Designing a nanobody against a DUF1801 domain-containing protein

The target, a DUF1801 domain-containing protein from a Chloroflexota bacterium: MTLNQSIFDDWLSDQPPESHQLLRDIRATIIASGHNFTEGIKWGSPCYWLPEISRRTITWIQPHNDYIRLGFFNGTTMPDPQNLLEGTGKKLRHIKVHQLTNPTDSQTLTNYVQASTNLAIADPDSLSG

The starting nanobody, numbered sequentially like the target: QVQLVEYGGGSVQAGGYLRLSCVASGSISSVILYGWYRQAPGKERELVASIAKSGFIYYADSVKGRFTISRDNAKNTVYLQMNSLKPEDTAVYYCAAFTLGKEFITYWGQGTQVTVSS

Co-folded model of the target and the binder:
């Protein structure tokens, strides 16, 4: 499955220019997970899923005023070894991302994407419906 | 700790077949998902196929219908049968085991080269 660059670029053009590089960098952490996600806009934000596993979103990029949320639709059941997951939803959790200038931070996000995705593959019902 | 060793790589002509094996040892009761990944030169590592402890199976679109993942629980071995091989399948193939405990850890094998010549 190939990410749709045109859909992301169109969505990005509507975002504040100062956020563009961080949004691209977060997207790159999702791509680096090695999973062939379908990319699409849901609820006004880029969402990522594996249609052969489930129609349910696995992870998404949600902009906020002074940070960006990397969200996980099975966040309450995935492990959180670095205590980065926040939120109060039934299944949805997120990491607040202010910057990705440190390569260790980028790898950490990729590891979380991998964990959420592997959990979704092993147990699709872990995802919020 | 999980150790993974891949076997079965090699060179074949387009249209050929290969069967990869991944033998798992160590603390394997904690593994919930095994996967085969591949990495071609200059490209990112990509998931090819995976099989959950539950038996649920996933394939990447690029290999669907040509590759089959399977598992032999008695031998702690995961297989990848690769049929109708194409030059685009040329890559180092890695076995991976994913564990979910207090930490999420992916264990990787050292990889086995698959080369498909036209």
């Amino acid at each position: 499955m190939t990410l749709n660059q045109s859909i992301f670029d169109d969505w990005l053009s509507d975002q504040p220019p100062e956020s563009h590089q961080l949004l691209r960098d977060i997207r790159a952490t999702i791509i680096a997970s090695g999973h062939n996600f379908t990319e699409g806009i849901k609820w006004g934000s880029p969402c990522y899923w594996l249609p052969e596993i489930s129609r349910r979103t696995i992870t998404w990029i949600q902009p906020h005023n002074d940070y960006i949320r990397l969200g996980f639709f099975n966040g309450t059941t995935m492990p959180d070894p670095q205590n980065l997951l926040e939120g109060t939803g039934k299944k949805l959790r997120h990491i607040k991302v202010h910057q990705l200038t440190n390569p260790t931070d980028s790898q950490t996000l990729t590891n979380y994407v991998q964990a959420s995705t592997n959990l979704a593959i092993a147990d699709p019902d872990s995802l919020s419906g | 700790q999980v150790q993974l060793v891949e076997y079965g790589g090699g060179s074949v002509q387009a249209g050929g077949y290969l069967r990869l094996s991944c033998v798992a040892s160590g603390s394997i009761s904690s593994v919930i998902l095994y996967g085969w990944y591949r990495q071609a030169p200059g490209k990112e590592r990509e998931l090819v196929a995976s099989i959950a402890k539950s038996g649920f199976i996933y394939y990447a679109d690029s290999v669907k219908g040509r590759f089959t993942i399977s598992r032999d629980n008695a031998k702690n071995t995961v297989y990848l049968q690769m049929n109708s091989l194409k030059p685009e399948d040329t890559a180092v193939y890695y076995c991976a085991a994913f564990t979910l405990g207090k930490e999420f850890i992916t264990y990787w094998g050292q990889g086995t080269q698959v080369t498909v010549s036209s």

All structures and changes in binding described here are computed, not measured.

What happens when the binder's CDR1 takes I to T at position 28 and L to I at position 33? Predicted binding is reduced, and no reliable pose emerges. I28 has no steady contact, whereas L33 rests against target N118 and I121. Isoleucine branches closer to the backbone and may fit that helix less well, though the mutations are not separated.

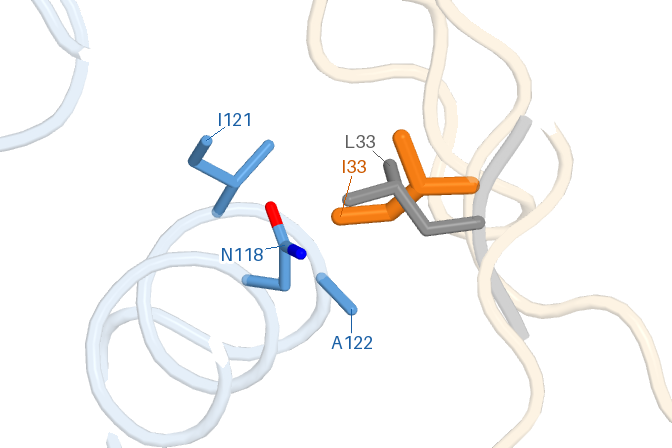
L to I at position 33 near target N118, I121 and A122, with the old side chain gray, the new one orange and the target blue. Dashes in these pictures mark polar contacts in a single prediction; the description keeps to bonds found in a majority of the models.

What about F to R at position 56, in CDR2, with T to S at position 99, in CDR3? Predicted binding is essentially unchanged, so the starting design remains the baseline. R56 keeps the phenylalanine's contact with target I53, reaches P124 and hydrogen-bonds to the backbone of A122. Position 99 makes no steady contact either way. The contacts do not explain the lack of gain.

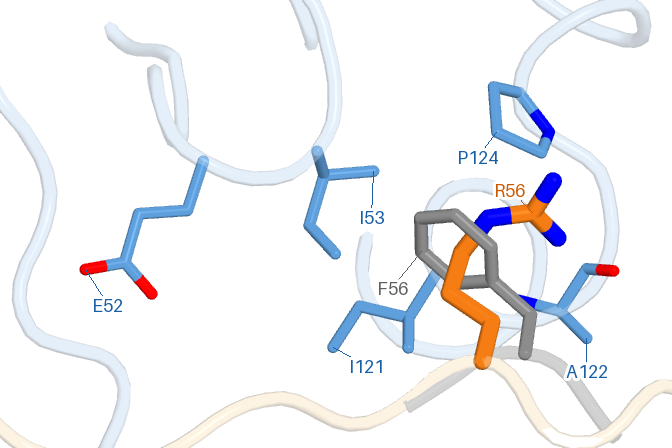
F to R at position 56, with target I53, A122 and P124.

Suppose F to R at position 56 comes instead with its neighbor, I to T at position 57? The calculation strongly favors this variant, which becomes the baseline. R56 lies against target I53, I121 and P124 and hydrogen-bonds to the backbones of I121 and A122, while T57 only grazes I53. Binder Y58 gains contact with target H35 and I121 and a hydrogen bond to the N36 backbone.

In the framework, L47 loses its backbone hydrogen bond to target G34, K64 stops packing against target E52, and D61 no longer sits near that like charge. The pair may let CDR2 settle more snugly, but neither mutation can take sole credit.

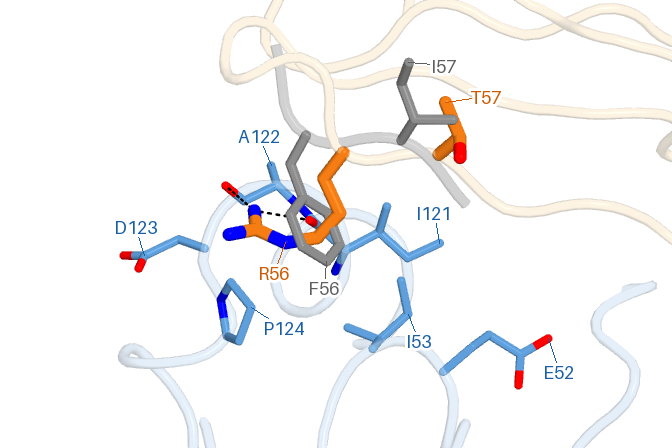
F to R at position 56 and I to T at position 57, with target I53, I121, A122 and P124.

How does the new baseline respond to L to S at position 33 and G to L at position 101? Predicted binding is sharply reduced, with no dependable pose. Serine is probably too small and polar to cover target N118 and I121 as L33 does. Replacing G101, which just brushes target P79, could also stiffen or crowd CDR3.

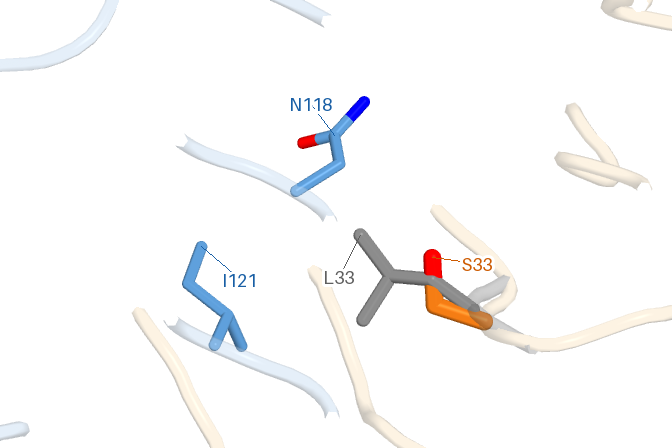
L to S at position 33, overlaid on the earlier pose beside target N118 and I121.

What follows from R to M at position 56 and F to Y at position 98, in CDR3? The variant is heavily disfavored, and its placement is uncertain. Methionine's side chain cannot donate the hydrogen bonds that R56 gives the target backbone. Tyrosine adds a hydroxyl where F98 sits against target A115 and N118, possibly without room for it. Either could be responsible.

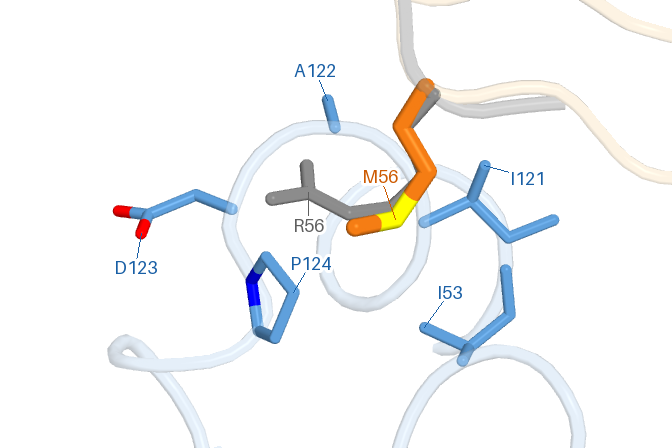
R to M at position 56, with target I53, I121, A122 and P124.

What does A to I at position 52 do on its own? It greatly reduces predicted binding and leaves no trustworthy pose. This CDR2 alanine lies against target A122. Two methyl-sized side chains allow a close approach, and the bulkier isoleucine probably holds the surfaces apart.

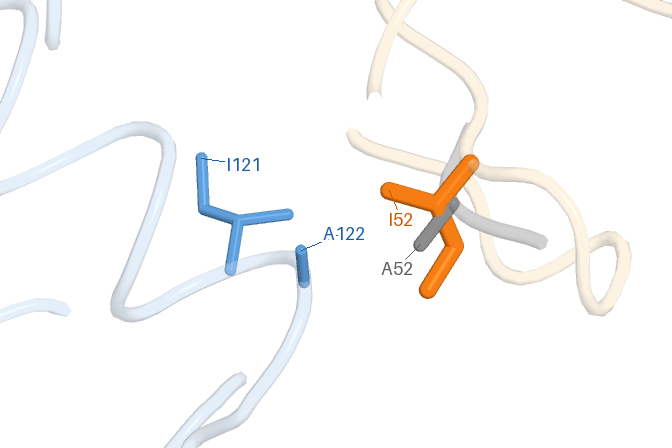
A to I at position 52, with target I121 and A122.

And T to Y at position 106, in CDR3? Predicted binding is greatly improved, and this variant becomes the baseline. T106 has no steady contact, but the longer tyrosine hydrogen-bonds to target N118, whose amide is a natural partner for a hydroxyl. The backbone of binder D61 also gains a hydrogen bond to target N36. The single mutation accounts for the gain, probably through its added reach.

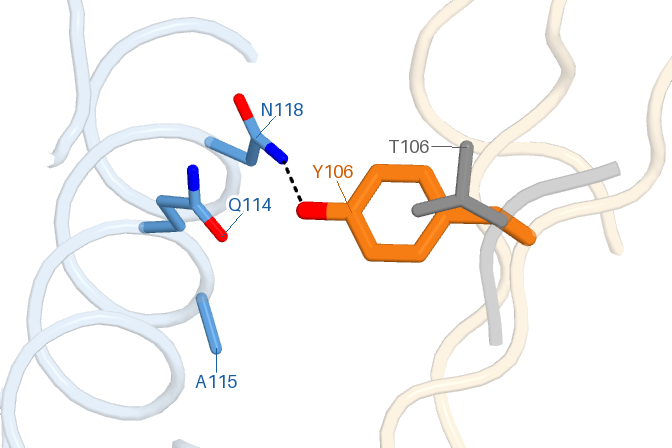
T to Y at position 106, with target Q114, A115 and N118.

Does K to R at position 102 matter? Predicted binding stays about the same, and the mutation is not kept. This CDR3 lysine skims target P79 and P81, and arginine skims D80 and P81. The charge is preserved at a peripheral site, and losing the hydrogen bond between binder D61 and target N36 carries no evident cost.

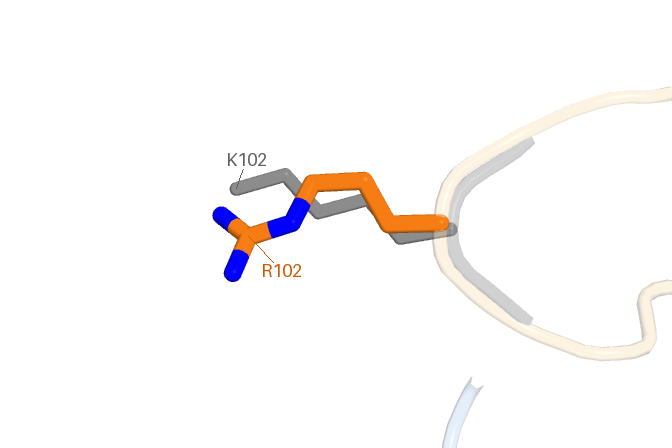
K to R at position 102, with no target residue near enough to be drawn.

What if CDR2 takes R to F at position 56 and Y to H at position 59? The calculation strongly disfavors the pair. F56 still touches target P124 but gives up I53 and the hydrogen bonds to I121 and A122. H59 loses the tyrosine's faint contact with target E52. Binder Y58 also leaves E52, while D61 loses its bond to target N36 and nears E52's negative charge. Losing arginine's hydrogen bonds is a plausible cause, though H59 may contribute.

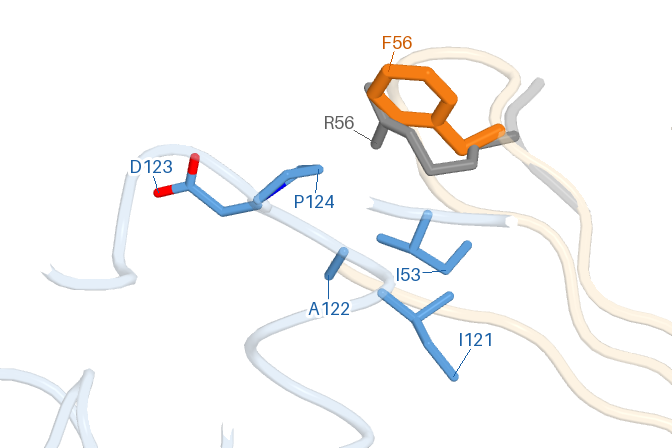
R to F at position 56, with target I53, I121, A122 and P124.

How does I to T at position 28 fare alongside F to Y at position 104, in CDR3? Predicted binding is improved, and both mutations join the baseline. Y104 retains the ring's packing against target P79, P81, N111, Y112 and A115, and adds a hydrogen bond to the P79 backbone. T28 makes no steady contact, so the hydroxyl of Y104 is the likelier source of the gain, although it is not tested alone.

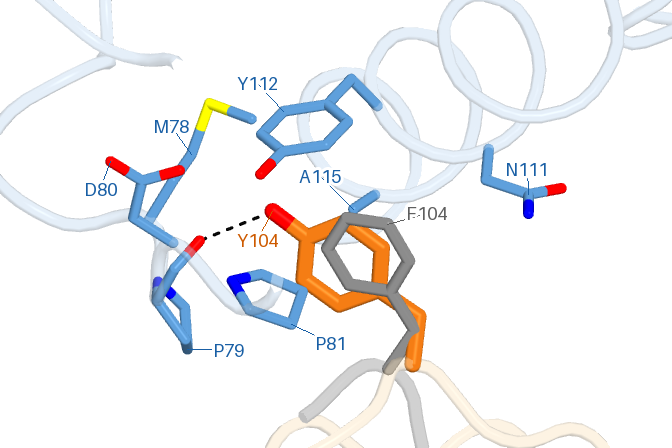
F to Y at position 104, with target P79, P81, N111, Y112 and A115.

What comes of Y to I at position 58? Predicted binding is reduced by a wide margin. The tyrosine spans target H35, L50, E52 and I121 and hydrogen-bonds to the N36 backbone. Isoleucine touches E52, I53 and I121 but misses H35, L50 and N36. Binder L47 and D61 also lose hold of target H35 and N36, respectively. Hydrophobic character alone seems insufficient here.

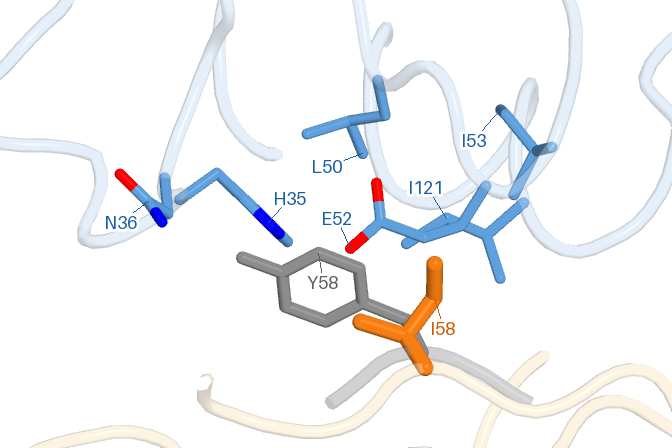
Y to I at position 58, with target H35, N36, L50, E52, I53 and I121.

Next, what of L to E at position 33 with K to R at position 102? This variant is strongly disfavored and cannot be placed with confidence. The arginine made little difference alone on an earlier baseline, which points to the glutamate. It would put a charge where leucine meets target N118 and the nonpolar I121.

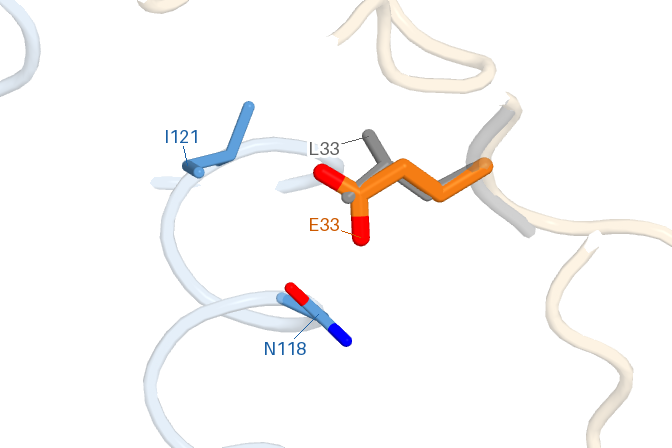
L to E at position 33, overlaid on the earlier pose beside target N118 and I121.

How do F to Y at position 98 and Y to R at position 104 work together? Predicted binding is much reduced, and the pose is unresolved. Arginine replaces a ring nestled among target P79, P81, Y112 and A115 with a flexible, charged chain. Y98 again brings a hydroxyl toward target A115 and N118, so the loss cannot be assigned to one site.

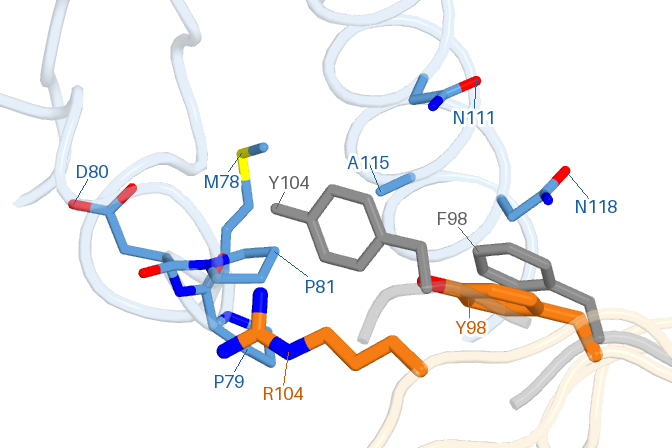
Y to R at position 104 and F to Y at position 98, overlaid on the earlier pose near target P79, P81, A115 and N118.

What is the effect of F to D at position 98 with K to T at position 102? The calculation weighs heavily against it and finds no convincing pose. Aspartate removes the ring covering target A115 and N118 and introduces a charge that is costly to bury. That probably matters more than losing the lysine's glancing contact with target P81.

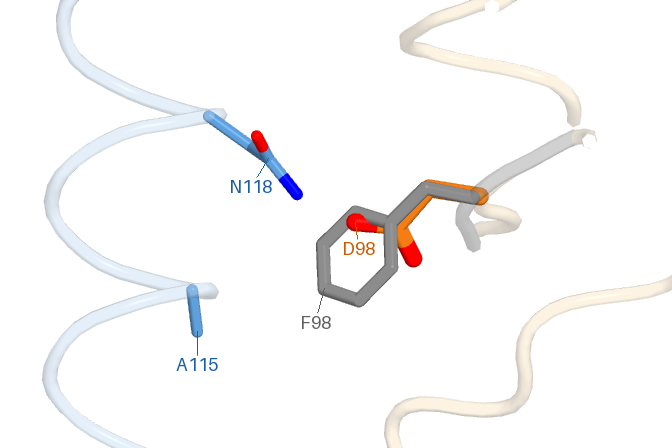
F to D at position 98, overlaid on the earlier pose beside target A115 and N118.

What happens with Y to D at position 58? Predicted binding is severely reduced, with no reliable pose. Like isoleucine, aspartate lacks the ring and the reach that link target H35, L50 and N36. Its negative charge may also repel target E52.

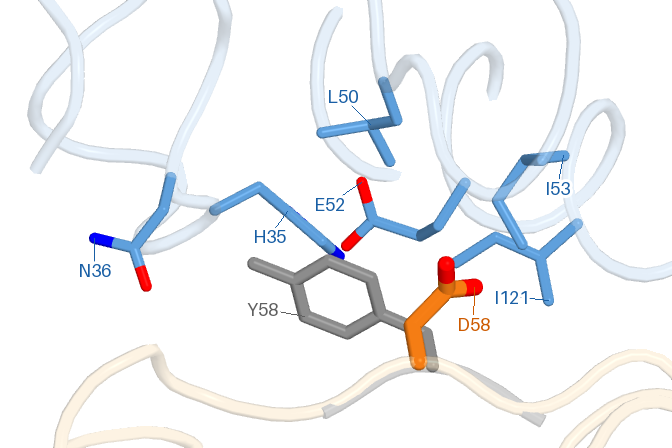
Y to D at position 58, overlaid on the earlier pose near target H35, N36, L50 and E52.

What about L to M at position 100 and Y to N at position 106, both in CDR3? The pair is strongly disfavored. The pose shifts, with M100 keeping target P79 but losing L119, and the shorter N106 making no bond to target N118. Binder F98 leaves target A115, and binder Y104 and D61 lose their hydrogen bonds to P79 and N36. The loss fits the earlier benefit of Y106, though methionine may share the blame.

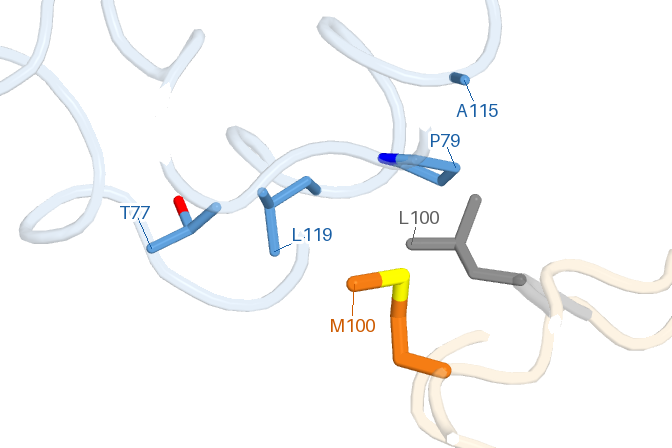
L to M at position 100, with target P79, A115 and L119.

How does the design take Y to H at position 58 with F to Y at position 98? Predicted binding is far lower, and no pose is well supported. Histidine is aromatic but shorter than tyrosine, and may not reach the target's N36 backbone. Y98, facing target A115 and N118, appears only in disfavored pairs, so its own effect remains unknown.

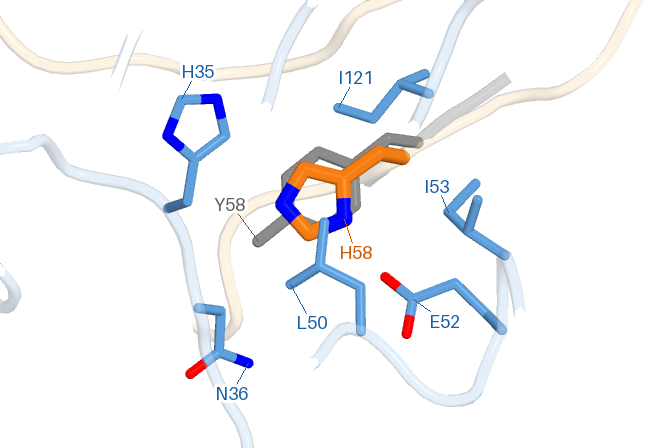
Y to H at position 58, with target H35, N36, L50 and E52.

The best design overall carries T28, R56, T57, Y104 and Y106. It has a confidently modelled interface, and its predicted binding is greatly improved over the start.

Its sequence: QVQLVEYGGGSVQAGGYLRLSCVASGSTSSVILYGWYRQAPGKERELVASIAKSGRTYYADSVKGRFTISRDNAKNTVYLQMNSLKPEDTAVYYCAAFTLGKEYIYYWGQGTQVTVSS

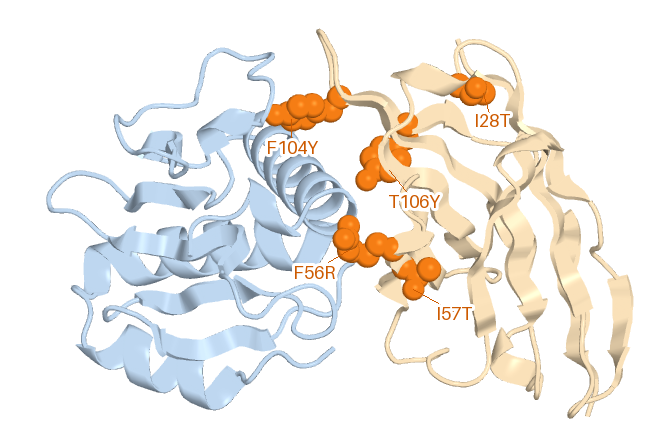
The final complex, with the target pale blue, the binder pale orange and the mutated side chains as orange spheres.

The predictions favor a binder that covers the target's helical surface from N111 to A122 and hydrogen-bonds to nearby backbone. The clearest preferences, from single mutations, are for tyrosine at binder position 58, spanning target H35, N36 and L50; tyrosine at 106, reaching target N118; and a small alanine at 52, against target A122.

Paired mutations support arginine at 56, accompanied by T57, for the target's I121 and A122 backbone, and tyrosine at 104 for the patch around target P79. They also suggest keeping the nonpolar L33, F98 and L100 against the helix. The calculation disfavors bulk at 52, shorter side chains at 58, and variants that bring charge to 33, 98 or 104, while trading lysine for arginine at the peripheral position 102 offers no predicted gain.